# Minibinder variants against a terminase small subunit

The target was the terminase small subunit from unclassified Caudoviricetes.

Target sequence: MNIFEAASRQKLRFATNKGNLTVEQLWDLPLTSSKGLSLNEIGMGIKHALRDTEIDSLVDTGTNPERVKMTLSLDIIKHIIAVKQAENADARKAADRKAEKEKLLGLLAEKQDAALKGLTEDQIKARLAELEG

Starting binder sequence: DIAQKVYHKLMHVQFAIYFLQSLLQEAMSDPGSNAPRVKRLQKVIKRKQKRAKKLAKKLEKLKAQ

Here is the predicted structure of the unmutated complex.
């Protein structure tokens, strides 16, 4: 089953100091934060809860609904983090390409200006005549 | 450096407590059939709350330096 379908059918919520967040609201959170609410902090909290609720028994008595819900919650957080990290990487790449393009266009303009400055007065007049004809 | 590491440890424990408390509230909606889970969750939450208090005190000492 798709984890987002599972989350929707269970009406999954993420308890935080800012209230119970929906899956949709998680997309608005930053990946990390030095002072506030972030996806990393929520995910690390769930990882700690999973560790604290691990069963110390060789006999498997079946389902642990708390751990099933924790695992789903963590999978949701991990997926959102991965998508946002990929979006950040793509945005950085696009910005780098844009910066390089701007630099190259500037260099091209400098070379074109240098070529024009190398023209004699007669060559300039000839060029202007071409554009008017 | 050290204070920021303690702060993040404290935050991780606090978020674990928020999550565990939400699970406890759900388990308490049918307490007759969920009694063992309620007891287990209450025990884990108490342990995490003690840990959070220790980390909060450590952070206060580091800020006072």

Every structure and binding effect described here was predicted by computation, not measured.

## H8→N/L23→Y/R47→A

In the starting binder, the first template, H8 hydrogen-bonded to target E41, L23 lay against target E66 and M70, and R47 grazed target D52. Replacing all three left computed binding about level, and the template was kept. N8 lost the hydrogen bond, A47 made no steady contact, and Y23 added target K69. Position 23 apparently had room for a ring.

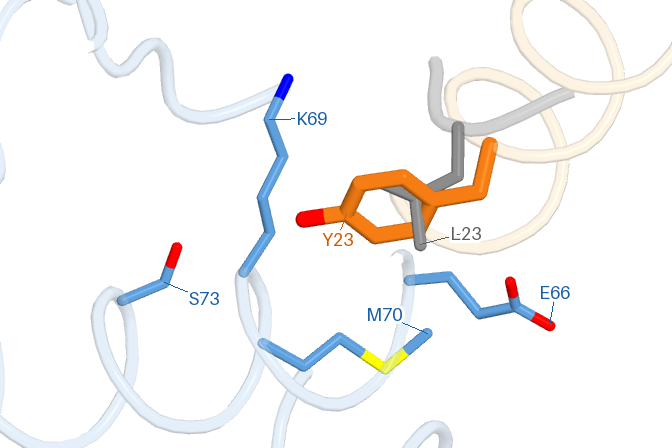
L23→Y near target E66, K69 and M70, with the old side chain gray, the new one orange and target residues blue. These views use one predicted model apiece and draw its polar contacts as dashes; the text follows the consensus of the predictions, so the two can differ.

## H12→Y

H12, on the binder's first helix, hydrogen-bonded to target E41 and rested against E41, M44 and H48. Tyrosine ranked better, and this variant became the template. Y12 kept those neighbors but hydrogen-bonded to target N40, while binder H8 lost its bond to target E41. The longer aromatic side chain probably suited the patch by covering it while reaching a new polar partner.

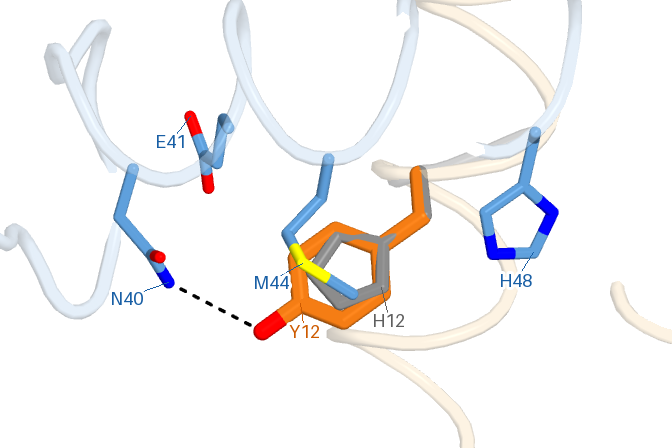
H12→Y beside target N40, E41, M44 and H48.

## V13→T/L23→I/L41→Y

Binder V13 skimmed target H48, L23 contacted target E66, K69 and M70, and L41, on the second helix, had no steady partner. Computed binding went up, and all three replacements were carried forward. Y41 lay against target T53 and E66 and hydrogen-bonded to E66. I23 retained target E66 and M70, while T13 made no lasting contact. Recruiting position 41 was a plausible source of the gain, though it was not isolated.

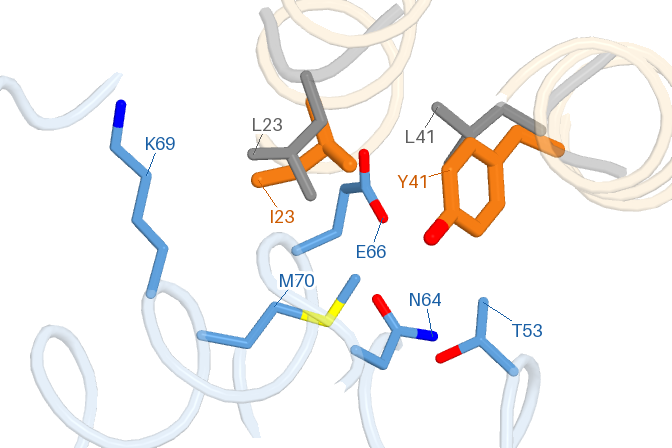
L23→I/L41→Y among target T53, E66, K69 and M70.

## A16→I/F19→I/L20→A

Binder A16 sat against target G45, F19 against target I46, A49, M70 and S73, and L20 against target A49. The variant ranked far worse and was dropped. It could not be placed reliably on the target. Isoleucine may have crowded the close approach to G45, while the smaller residues at 19 and 20 may have left hydrophobic surface uncovered.

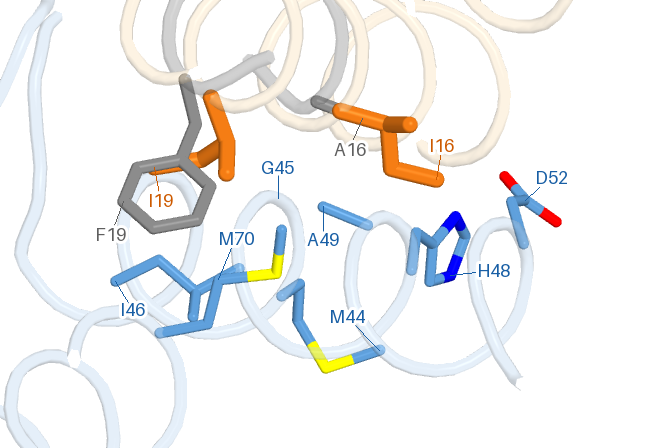
A16→I/F19→I laid onto the template's pose, near target G45, I46, A49 and M70.

## K53→A

K53, on the binder's second helix, had no steady contact with the target. Alanine was predicted to be tolerated, with no real change, and the template stayed. A53 also found no partner, consistent with a position outside the interface.

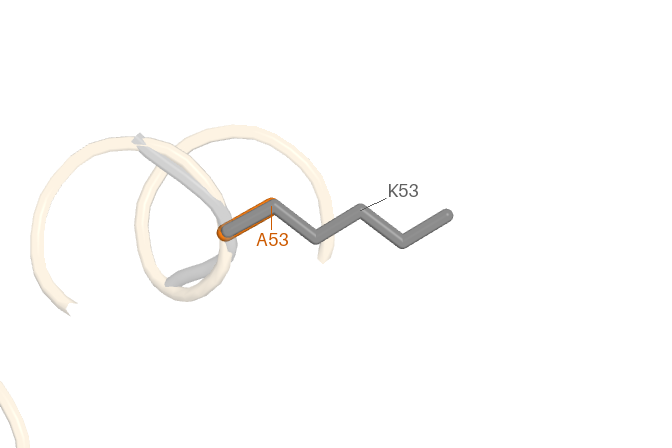
K53→A, with no target residue close enough to draw.

## I23→L/R37→E/Y41→F

All three binder residues touched target E66, R37 forming a salt bridge and Y41 a hydrogen bond. The combination was computed to be unfavorable and was not kept. E37 hydrogen-bonded to target N64 but put a negative charge near E66. F41 kept its packing without the hydrogen bond, and L23 shifted to target K69 and M70. Trading attraction for repulsion at E66 was a likely contributor.

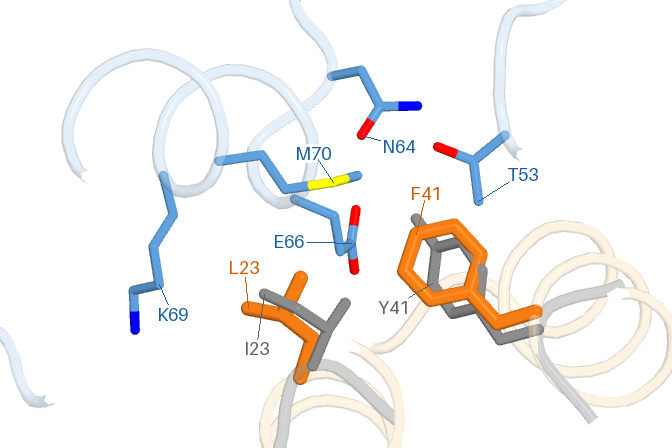
I23→L/Y41→F near target T53, E66, K69 and M70.

## I23→V/R40→N/Y41→I

Binder I23 contacted target E66 and M70, R40 grazed target I55, and Y41 spanned target T53 and E66. The variant ranked about the same, leaving the template in place. V23 kept both neighbors, N40 brushed target T53, and I41 touched E66 without a hydrogen bond. That bond thus seemed dispensable, although new packing by binder A27, R37 and V44 may have compensated.

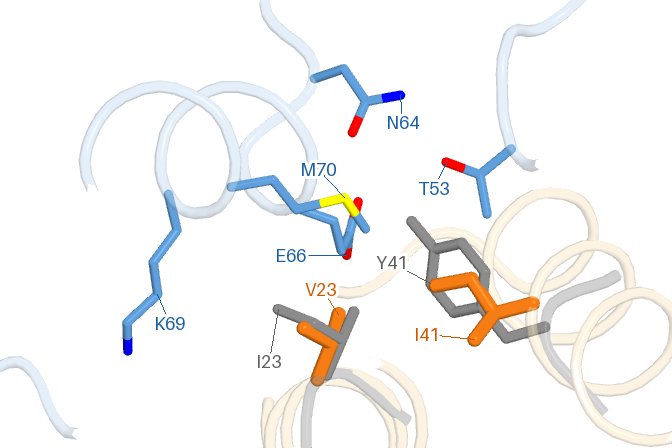
I23→V/Y41→I near target T53, E66 and M70.

## R37→K

Binder R37 leaned on target E66 and formed a salt bridge with it. With lysine, computed binding went down, so arginine stayed. K37 preserved both interactions, but binder Y41 lost its hydrogen bond to E66. Arginine's broader charged group may have positioned the glutamate better. Since the preceding variant lost the same bond without penalty, the contacts did not fully explain the drop.

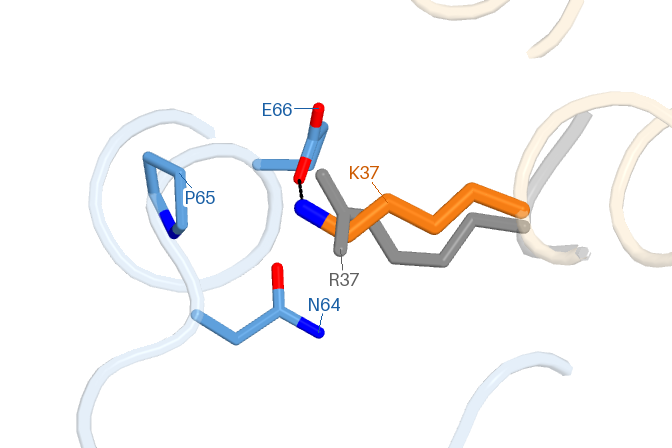
R37→K beside target N64, P65 and E66.

## L20→F/N34→M/R40→M

Binder L20 rested on target A49, while N34 and R40 only brushed target E66 and I55, respectively. These replacements were predicted to be severely damaging and were discarded. No dependable binding arrangement emerged. Phenylalanine may have been too bulky opposite A49, though its effect could not be separated from those of the methionines.

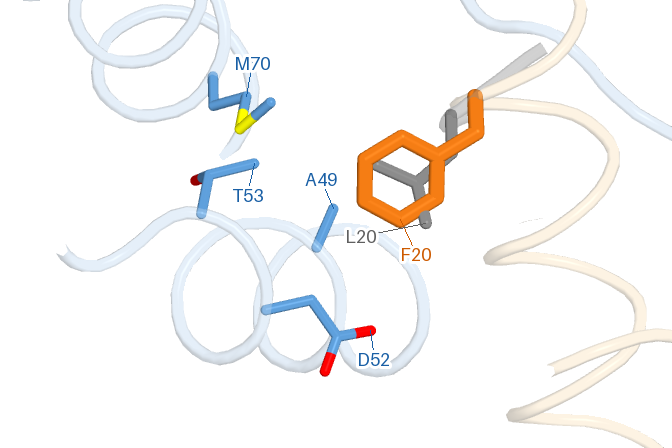
L20→F near target A49, D52, T53 and M70.

## Y7→K/I23→H/V44→I

Binder Y7 hydrogen-bonded to the backbone of target S34, I23 met target E66 and M70, and V44 grazed target D52. This variant ranked worse and was set aside. K7 lost the bond, H23 moved to target K69 and M70, and I44 gained packing against target D52 and T53. A looser hold on the S34 loop, or a polar histidine beside M70, could have outweighed that addition.

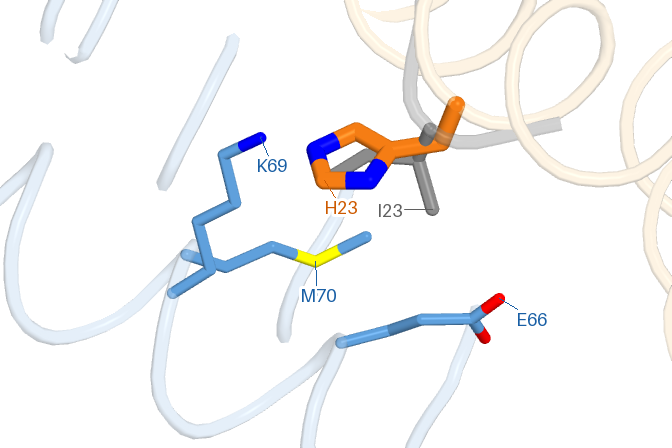
I23→H beside target E66, K69 and M70.

## A16→H/I23→L/V44→K

Binder A16 faced target G45, I23 touched target E66 and M70, and V44 lay at the edge of target D52. Computed binding went down sharply, and the template was retained. The complex was too uncertain to assign contacts. Glycine allows a neighboring helix to come very close, so histidine at 16 plausibly did not fit.

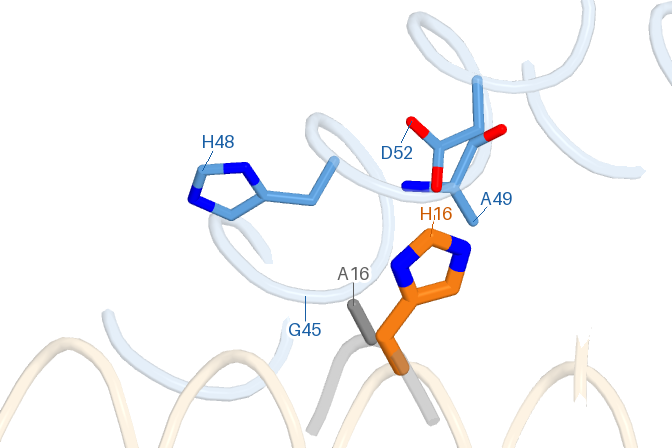
A16→H near target G45, H48, A49 and D52.

## Y12→N/F15→K/L20→F

Binder Y12 bonded to target N40 and covered E41, M44 and H48. F15 contacted target T16, L37, E41 and I42, and L20 met target A49. The set was computed to be highly unfavorable and was rejected. No reliable placement was found. Losing the ring at 12, putting a charge near hydrophobic residues and enlarging position 20 were all possible causes.

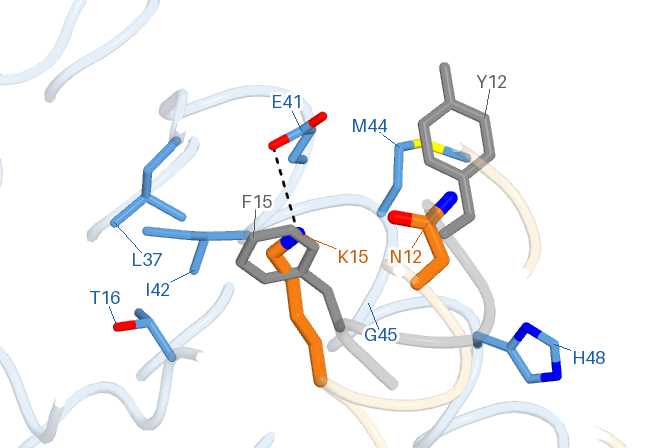
Y12→N/F15→K among target T16, L37, E41, I42, M44 and H48.

## K9→E/F15→A/V44→I

Binder K9 had no steady partner, F15 lay among target T16, L37, E41 and I42, and V44 scarcely reached target D52. The variant was predicted to be advantageous and became the template. E9 grazed target H48, A15 kept only target E41, and I44 settled against target D52 and T53. Binder A16 and K48 also gained contacts with target H48, and R40 bonded to the backbone of target D52. Removing the ring may have let the binder seat better along this target helix, but no replacement could be credited alone.

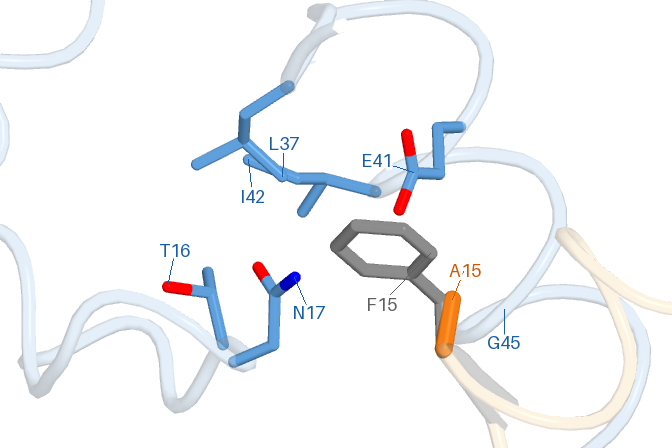
F15→A near target T16, L37, E41 and I42.

## E9→L/F19→Y/A27→V

Binder E9 and A27 lightly touched target H48 and E66, respectively, while F19 lay among target I46, A49, M70 and S73. Computed binding hardly moved, and the template stood. L9 remained marginal, Y19 kept all those neighbors except S73, and V27 made fuller contact with E66. Binder R40 lost two backbone partners, target D52 and E54. Keeping an aromatic ring at 19 probably preserved the main packing.

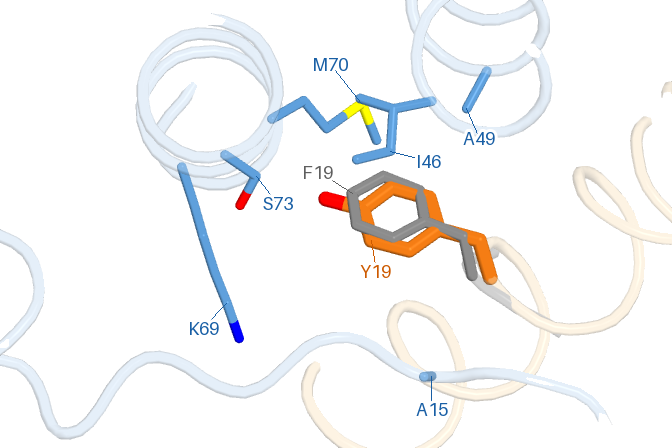
F19→Y among target I46, A49, M70 and S73.

## Y7→Q/Y12→A/E26→R

Binder Y7 bonded to the backbone of target S34, Y12 bonded to target N40 and covered E41 and M44, and E26 formed a salt bridge with target K69. The variant ranked far worse and was not adopted. Q7 and A12 made only glancing contacts. R26 sat near the like-charged K69 and paired with target E66, which lost its salt bridge to binder R37. Both the missing tyrosines and the rearranged charges probably contributed.

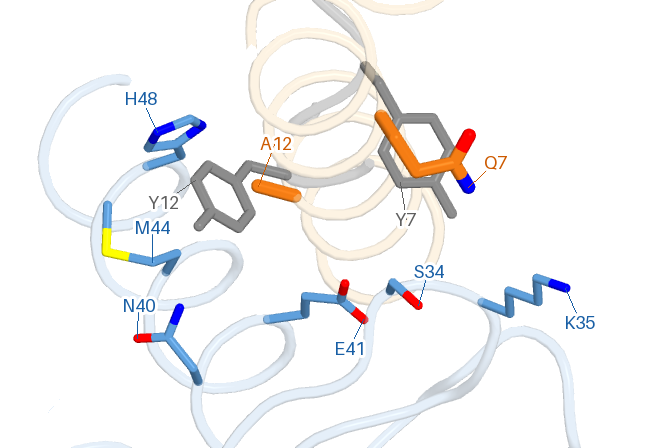
Y7→Q/Y12→A near target S34, N40, E41 and M44.

## A27→I/R40→K/K48→A

Binder A27 grazed target E66, R40 hydrogen-bonded to the target backbone at D52, T53 and E54, and K48 bonded to target H48 and paired with D52. The replacements were predicted to be tolerated, without gain, and were not carried forward. K40 and A48 lost those polar interactions, while I27 pressed against target E66 and binder E9 bonded to target H48. The lost bonds either contributed little or were offset.

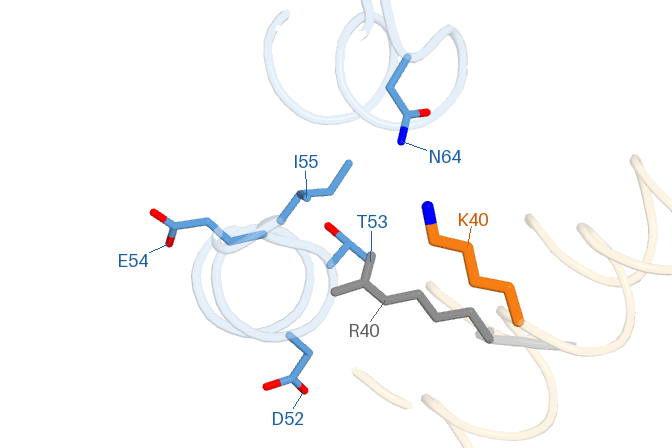
R40→K near target D52, T53, E54 and N64.

## A16→I/Y18→T/I44→L

Binder A16 contacted target G45 and H48, Y18 target T16 and N17, and I44 target D52 and T53. Computed binding went down steeply, so the template was unchanged. I16 lost G45, T18 shifted to target A15 and T16, and L44 lost T53. As with the earlier enlargements at 16, extra bulk may have pushed the binder and target helices apart.

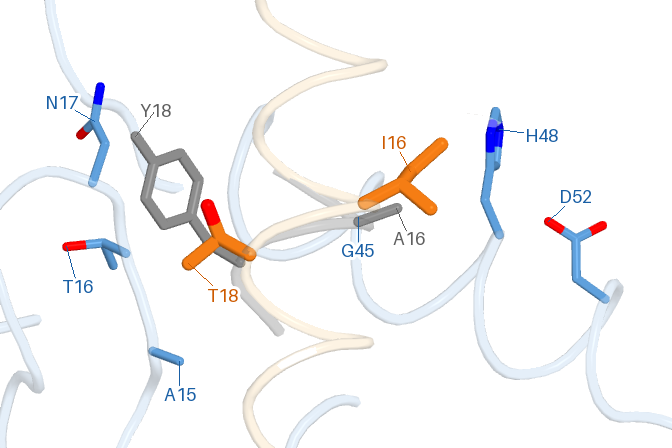
A16→I/Y18→T near target T16, N17, G45 and H48.

## The final design

The best design was the template established by K9→E/F15→A/V44→I, which also carried H12→Y and V13→T/L23→I/L41→Y. It ranked far better than the start, and its interface was predicted with confidence.

Final sequence: DIAQKVYHELMYTQAAIYFLQSILQEAMSDPGSNAPRVKRYQKIIKRKQKRAKKLAKKLEKLKAQ

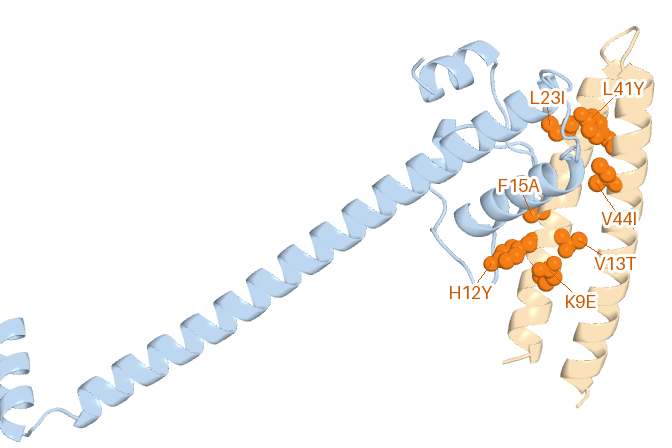
The final complex, with the target pale blue, the binder pale orange and side chains differing from the start as orange spheres.

## What the predictions favored

On the binder's first helix, the predictions favored tyrosine at 12 against target N40, E41 and M44, the only gain traced to a single replacement. They also favored alanine at 16 opposite target G45, an aromatic ring at 19 against target I46 and M70, and leucine at 20 over target A49. Position 23 accepted several largely hydrophobic side chains, and 15 could be alanine despite phenylalanine's wider contacts.

Around that core, the preferred designs paired binder E26 with target K69 and binder R37 with target E66, where even lysine ranked worse. Binder Y41 and I44 extended the interface over target D52, T53 and E66, although each arrived with other replacements. The polar contacts of binder R40 and K48 appeared more negotiable.

The changes to avoid were enlarging binder position 16, putting alanine or phenylalanine at 20, removing the ring at 12, and reversing the charge at 26 or 37. Each accompanied a fall in computed binding, but always in combined variants, so their individual costs remained inferences.